# Nanobody replacements at a PAS fold-4 domain-containing protein

The target is a PAS fold-4 domain-containing protein from a Chloroflexota bacterium, possibly a single domain of it, and the binder is a nanobody (VHH).

Target sequence: METTQATSRRTGPETRPAALATGPGHVVVHGNPAFRAMFGDGAVGLPARESMLGLPPAAFDLLDAVLRRGRPLAGWIRVDDREWRLTATPRREFGTNEVYGVAFHLRARDDLPIASSS

Starting nanobody sequence: QVQLVESGGGLVQAGGSLRLSCAASRRTSSIFSMAWFRQAPGKEREFVAKIIWSDGRTTYGDSVKGRFTISRDKGKNTVYLQMDSLKPEDTAVYYCAADVFESLDDDHNWFDYWGQGTQVTVSS

Predicted starting complex, target first:
Amino acid sequence: METTQATSRRTGPETRPAALATGPGHVVVHGNPAFRAMFGDGAVGLPARESMLGLPPAAFDLLDAVLRRGRPLAGWIRVDDREWRLTATPRREFGTNEVYGVAFHLRARDDLPIASSS
Amino acid sequence: QVQLVESGGGLVQAGGSLRLSCAASRRTSSIFSMAWFRQAPGKEREFVAKIIWSDGRTTYGDSVKGRFTISRDKGKNTVYLQMDSLKPEDTAVYYCAADVFESLDDDHNWFDYWGQGTQVTVSS
Repeated sequence: METTQATSRRTGPETRPAALATGPGHVVVHGNPAFRAMFGDGAVGLPARESMLGLPPAAFDLLDAVLRRGRPLAGWIRVDDREWRLTATPRREFGTNEVYGVAFHLRARDDLPIASSS
Repeated sequence: QVQLVESGGGLVQAGGSLRLSCAASRRTSSIFSMAWFRQAPGKEREFVAKIIWSDGRTTYGDSVKGRFTISRDKGKNTVYLQMDSLKPEDTAVYYCAADVFESLDDDHNWFDYWGQGTQVTVSS
């Protein structure tokens, strides 16, 4: 018998493809299960441009901009006739605070809630 | 990439009005925001106005608030700057700028794409 929070599984958003990359070539050093489903298990260990097939240049321009600016950015990209929101955050080395990589995730546009008022 | 072309600059008397245009041509990237900056000789470049492409929300520099209006026409990929009640202090080269990335923090002054600028001269 559940006596607490019937909706206690405030389920977070559905798992989005997400990855960690290192260096100016954006070598993918980790990808979650959704990332591996989208780009294949072999994508880990490769530069993002070589492992993330089907992404437009704009995606990699965004990752480059995160490294250059050292700030979190987002943008819309088109992959296989779907729009995706790419969100990326700088990875910083403890101690020096230097940006050494990018953490990022993708969310398809049709996964975003649409709030409407009458 | 995004290429920006300003037009509409010129000479105008103080108290007059002028409308600048900036047409954006792009191949692969969506525009997130566009802005106008200006630079007078010997001065640092100054923020004038910004518009968020998707919802039309605007931000203005203090020196132009109430006198200038930024707007956009999404169908023509163009932003406009309507400048009213012009003063000699508004004399500057006006630059159009664009960003294709949404900043996720509160500070958003980085623009990677710039036009060549258009001269505005306000005579007394």

Residues are numbered sequentially along each chain, not by an antibody scheme. The target site comprises a helical face (Ala58, Asp61, Leu62, Ala65, Arg68, Arg69), a loop (Gly70, Arg71, Pro72) and strand residues (Leu73, Ala74, Gly75, Arg85, Thr87). The starting nanobody meets it through CDR3, its third complementarity-determining loop.

Every structure here is a prediction, and every effect reflects a computed score for the interface rather than a measurement. Each mutant is made from, and compared with, the best design so far, called the incumbent.

## 1. Glu102Phe

The Glu102Phe mutant is far less likely to bind, by the model. In the starting design, CDR3 residue Glu102 forms a salt bridge with target Arg85 and a backbone-to-backbone hydrogen bond with target Ala74. The mutant cannot be placed reliably, so its contacts are unknown. Phenylalanine has no charge to offer the arginine, which plausibly accounts for the loss. The starting design remains the incumbent.

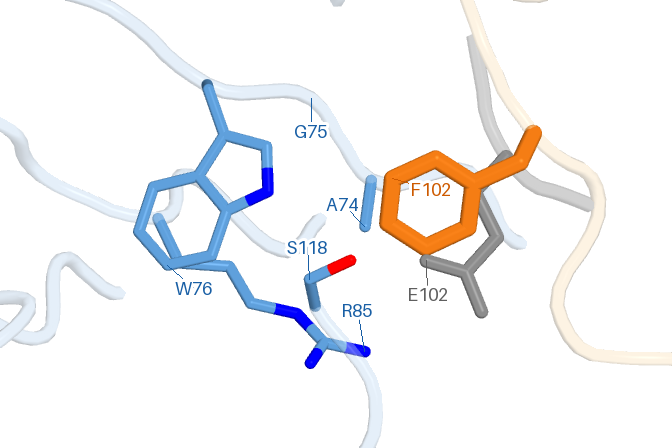
Glu102Phe near target Ala74 and Arg85, with the old side chain in gray, the new one in orange and target residues in blue. Only one of the repeated predictions is pictured each time, with dashes for its possible hydrogen bonds; a bond that most other predictions lack is treated as absent in the text.

## 2. Leu104Tyr

Leu104Tyr is predicted to diminish binding sharply. The binder's Leu104 lies against target Pro72, Leu73 and Ala74, and its backbone hydrogen-bonds to that of Pro72. No dependable arrangement emerges with tyrosine, whose longer, rigid, polar-tipped side chain may fit this nonpolar patch poorly. Leucine is retained.

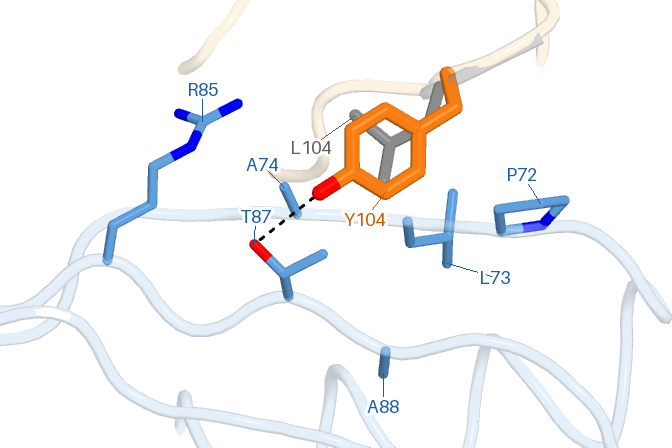
Leu104Tyr beside target Pro72, Leu73 and Ala74.

## 3. Thr28Ser and Phe101Asp

Together, Thr28Ser and Phe101Asp are expected to hurt greatly. Thr28, in CDR1, has no persistent contact with the target, whereas Phe101, in CDR3, nestles among target Asp61, Leu62, Ala65 and Leu73. The mutant's position on the target is uncertain. A carboxylate in a mostly hydrophobic pocket, close to Asp61, is the likelier cause, although the replacements are not tested separately. Neither is kept.

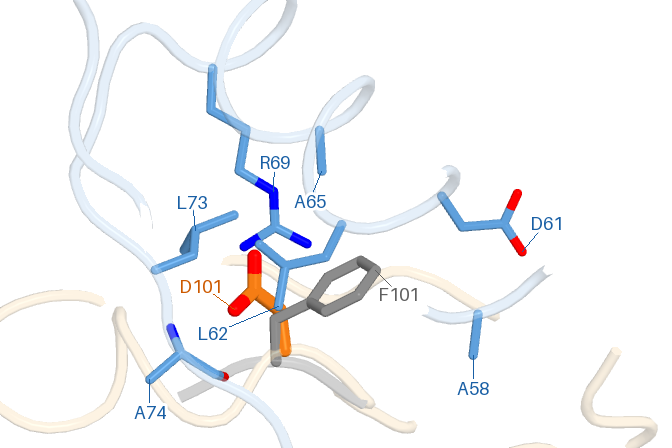
Phe101Asp laid onto the earlier design's pose, near target Asp61, Leu62, Ala65 and Leu73.

## 4. Asp99Ser

The Asp99Ser mutant is inferior by the score. Asp99 of CDR3 pairs with target Arg69, but the short, neutral serine makes no lasting target contact. The salt bridge from binder Asp112 to target Arg68 also disappears, suggesting that Asp99 helps hold the neighboring charge pairs in register. The incumbent is unchanged.

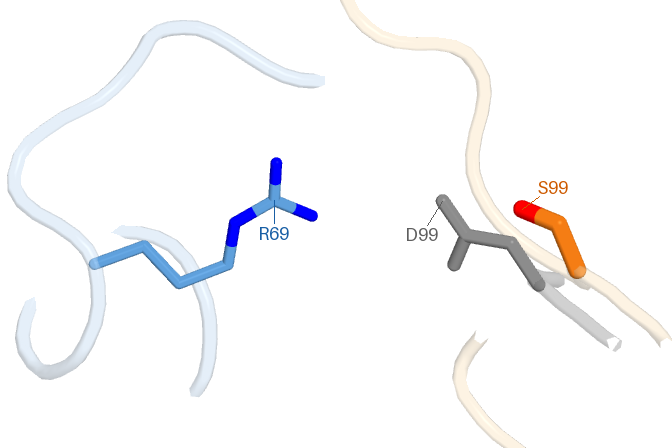
Asp99Ser next to target Arg69.

## 5. Phe101Tyr and Asp112Asn

Combining Phe101Tyr with Asp112Asn gives a mutant that is less likely to bind, by the model. Tyrosine adds a hydroxyl to the ring that sits by target Leu62, Ala65 and Leu73. Asparagine removes the charge with which Asp112 engages target Arg68 and Arg69. The complex is not predicted with confidence, and either change could be responsible. Both are discarded.

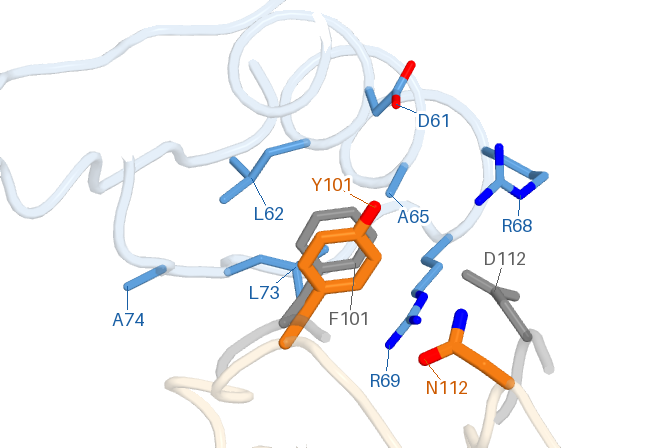
Phe101Tyr and Asp112Asn with target Leu62, Ala65, Arg68, Arg69 and Leu73.

## 6. Asp112Glu

Asp112Glu is predicted to boost binding. Glutamate forms the same salt bridges as aspartate, to Arg68 and Arg69 on the target helix, so the contacts alone do not explain the gain. The extra methylene may let the carboxylate reach these arginines with less strain. This mutant becomes the incumbent.

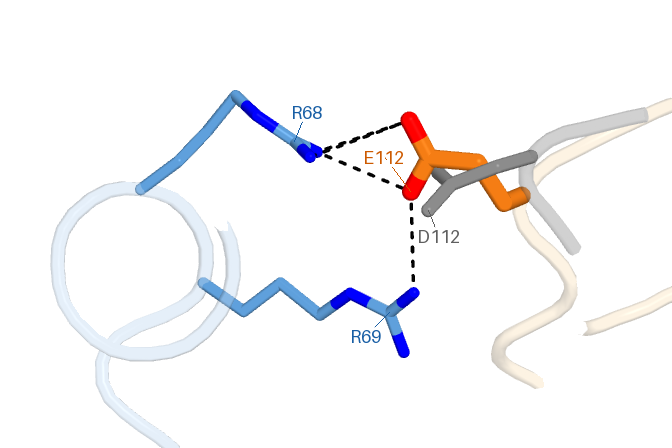
Asp112Glu facing target Arg68 and Arg69.

## 7. Ser103Pro and Asp107Gly

With Ser103Pro and Asp107Gly, the nanobody is superior by the score. Proline, like the serine in the incumbent, only grazes target Pro72 and Leu73. Glycine gives up the salt bridge and side-chain contact that Asp107 makes with target Arg71, and binder Glu102 no longer rests against target Ala74.

Since contacts are lost, the benefit may lie in the shape of CDR3: proline restricts the backbone, while glycine permits turns that other residues disfavor. Neither replacement can be credited alone, and both are carried forward.

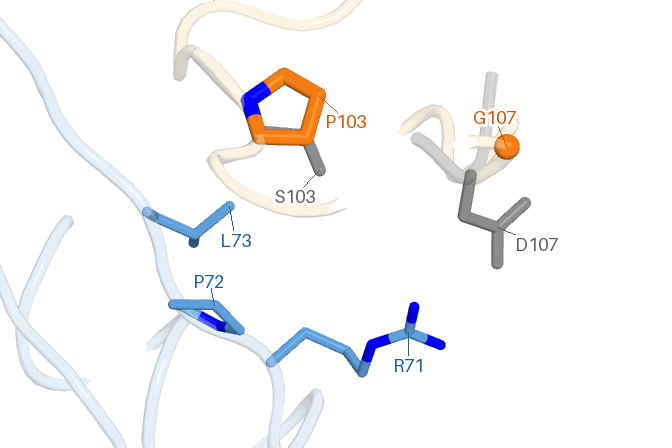
Ser103Pro and Asp107Gly near target Arg71, Pro72 and Leu73.

## 8. Trp110Asp

Trp110Asp is expected to help. The CDR3 tryptophan simply leans on target Arg69. Aspartate instead forms salt bridges and backbone-involving hydrogen bonds with both Arg69 and Arg71, and lies against Arg71. Binder Pro103 also settles onto target Arg71 and Leu73. A small anion appears to suit this cationic stretch better than a large aromatic ring, and Asp110 joins the incumbent.

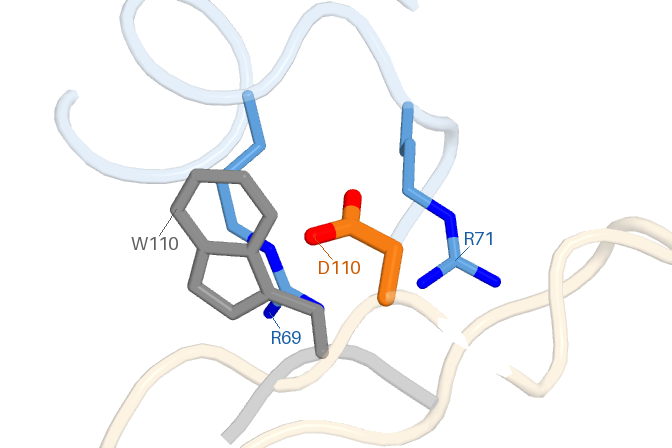
Trp110Asp with target Arg69 and Arg71.

## 9. Gly107Arg

The Gly107Arg mutant is more likely to bind, by the model. In the incumbent, Gly107 now has a backbone hydrogen bond with target Arg71. Arginine preserves that bond and lays its side chain against Arg71, despite bringing like charges together. The added contact may outweigh the repulsion, particularly with binder Asp105 and Asp110 also pairing with Arg71. Arg107 is adopted.

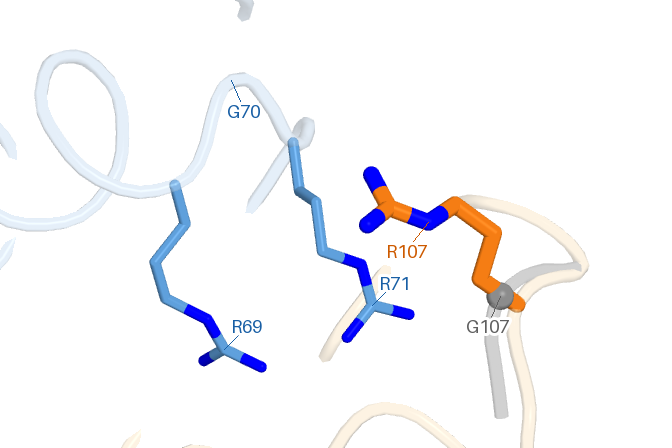
Gly107Arg alongside target Arg69, Gly70 and Arg71.

## 10. Glu102Asp

Glu102Asp is expected to hurt severely. The incumbent's Glu102 still links to target Arg85 and the Ala74 backbone, whereas the mutant has no trustworthy placement. Aspartate keeps the charge but is one methylene shorter. Taken with the phenylalanine result, this suggests that the position needs both a negative charge and enough length to reach Arg85. Glutamate stays.

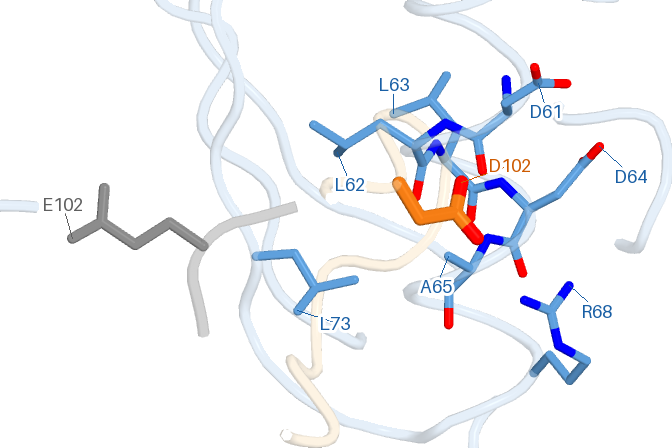
Glu102Asp laid onto the earlier design's pose, with target Asp61, Leu62, Ala65, Arg68 and Leu73.

## 11. Phe101Val

The Phe101Val mutant is far inferior by the score. Valine still touches target Leu62 and Leu73 but, unlike phenylalanine, does not reach Asp61 or Ala65. A new hydrogen bond from binder Arg107 to the backbone of target Arg69 fails to compensate. This single replacement suggests that hydrophobicity is not enough and that the pocket needs filling. Phe101 is retained.

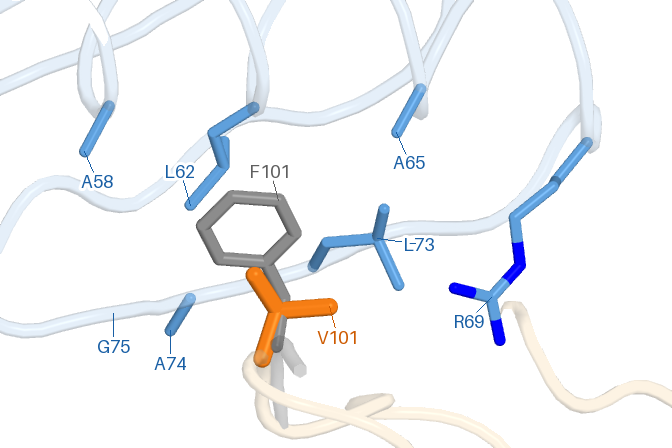
Phe101Val among target Leu62, Ala65 and Leu73.

## 12. Asp105Glu

Asp105Glu is predicted to diminish binding. Asp105 of CDR3 forms a salt bridge with target Arg71 and rests on Pro72, but glutamate keeps only the Pro72 contact. Binder Pro103 also loses touch with target Leu73, and binder Arg107 loses its backbone hydrogen bond with Arg71. The lengthening that is favorable at position 112 seems here to misplace the carboxylate and disturb the loop. The incumbent stands.

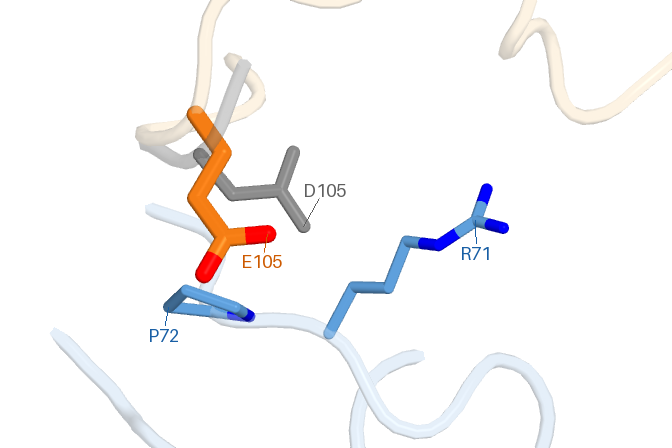
Asp105Glu beside target Arg71 and Pro72.

## 13. Glu102Leu and Arg107Asp

The mutant carrying Glu102Leu and Arg107Asp is much less likely to bind, by the model. Leu102 keeps the backbone hydrogen bond with target Ala74 and nestles against that residue, but the salt bridge to Arg85 is gone. Asp107 keeps the backbone hydrogen bond with target Arg71, yet loses the side-chain contact and forms no salt bridge in return.

The other results at position 102 point toward the missing Arg85 pairing, though both replacements may contribute. Neither is carried forward.

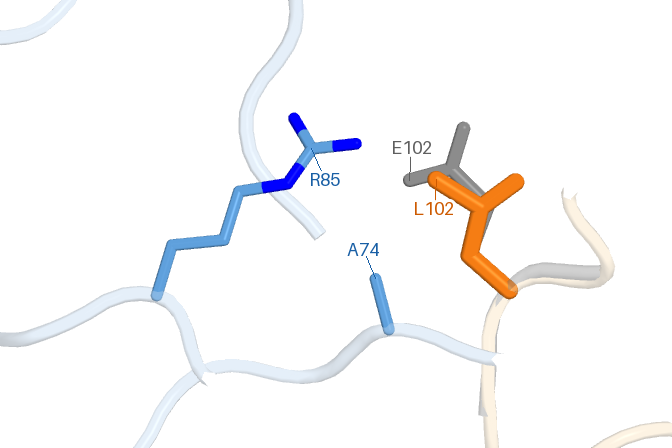
Glu102Leu near target Ala74 and Arg85.

## 14. Leu104Pro

A large drop in binding is predicted for Leu104Pro. Proline still touches target Pro72 and Leu73, but loses Ala74 and the backbone hydrogen bond with Pro72, consistent with its lack of an amide hydrogen. Binder Pro103 also comes away from target Arg71 and Leu73, and the salt bridge from binder Asp105 to Arg71 breaks. Leucine, which is kept, probably supports this segment through both its backbone and its side-chain fit.

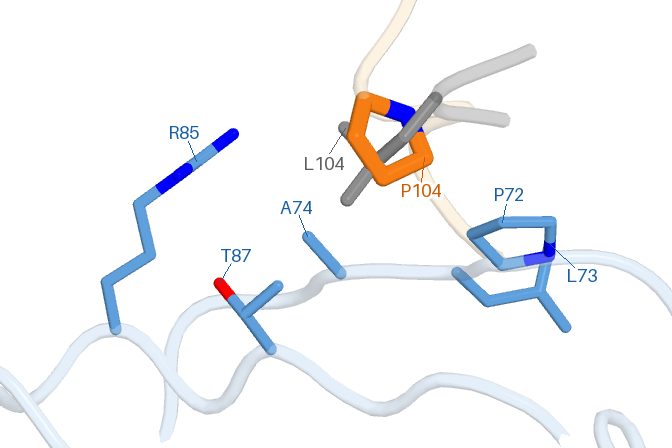
Leu104Pro against target Pro72, Leu73 and Ala74.

## 15. Asp105Tyr

Asp105Tyr is expected to hurt substantially. Tyrosine stays against target Pro72 but exchanges the Arg71 salt bridge for a backbone hydrogen bond. Binder Pro103 loses target Leu73, Leu104 loses target Ala74, and Arg107 loses its hydrogen bond with Arg71. As with glutamate, a larger side chain appears to unsettle its neighbors. Asp105 remains.

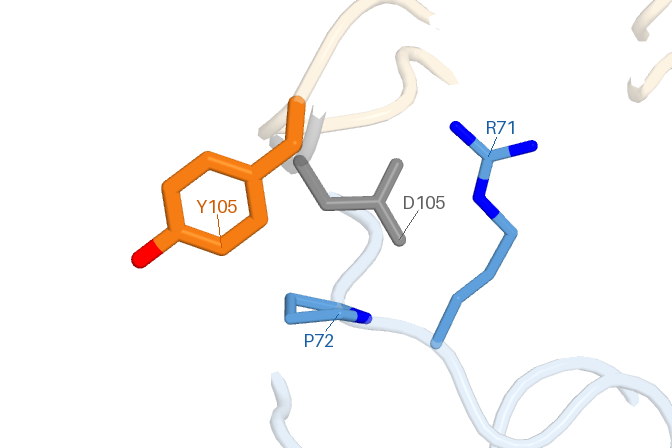
Asp105Tyr beside target Arg71 and Pro72.

## The final design and what the target favors

The best design overall is mutant 9, which differs from the start by Ser103Pro, Asp107Arg, Trp110Asp and Asp112Glu. It is far superior to the starting nanobody by the score, and its interface is predicted with confidence.

Final nanobody sequence: QVQLVESGGGLVQAGGSLRLSCAASRRTSSIFSMAWFRQAPGKEREFVAKIIWSDGRTTYGDSVKGRFTISRDKGKNTVYLQMDSLKPEDTAVYYCAADVFEPLDDRHNDFEYWGQGTQVTVSS

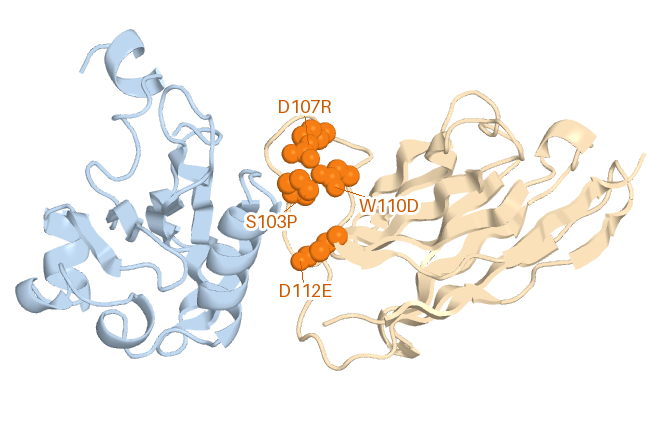
The whole final complex, with the target in pale blue, the binder in pale orange and side chains that differ from the start as orange spheres.

The predictions favor a CDR3 that combines a hydrophobic center with acids matched to the target's arginines. Binder Phe101 supplies a large nonpolar ring for the pocket by target Leu62, Ala65 and Leu73. Leu104 covers target Pro72 to Ala74 with a medium aliphatic side chain, and the backbones of positions 102 and 104 pair with that stretch.

Around this center, the preferred acids are Asp99 for target Arg69, Glu102 for Arg85, Asp105 for Arg71, Asp110 for Arg69 and Arg71, and Glu112 for Arg68 and Arg69. Length matters as well as charge, with glutamate favored at 102 and 112 but aspartate at 105. Position 107 need not be acidic, since arginine lying against target Arg71 does well. Proline suits position 103, although it is tested only alongside another replacement.

The predictions argue against shrinking Phe101, placing tyrosine or proline at 104, shortening Glu102, enlarging Asp105, or removing the charge at 99 or 102. Polar side chains at 101 also look unfavorable, though that evidence comes only from double mutants.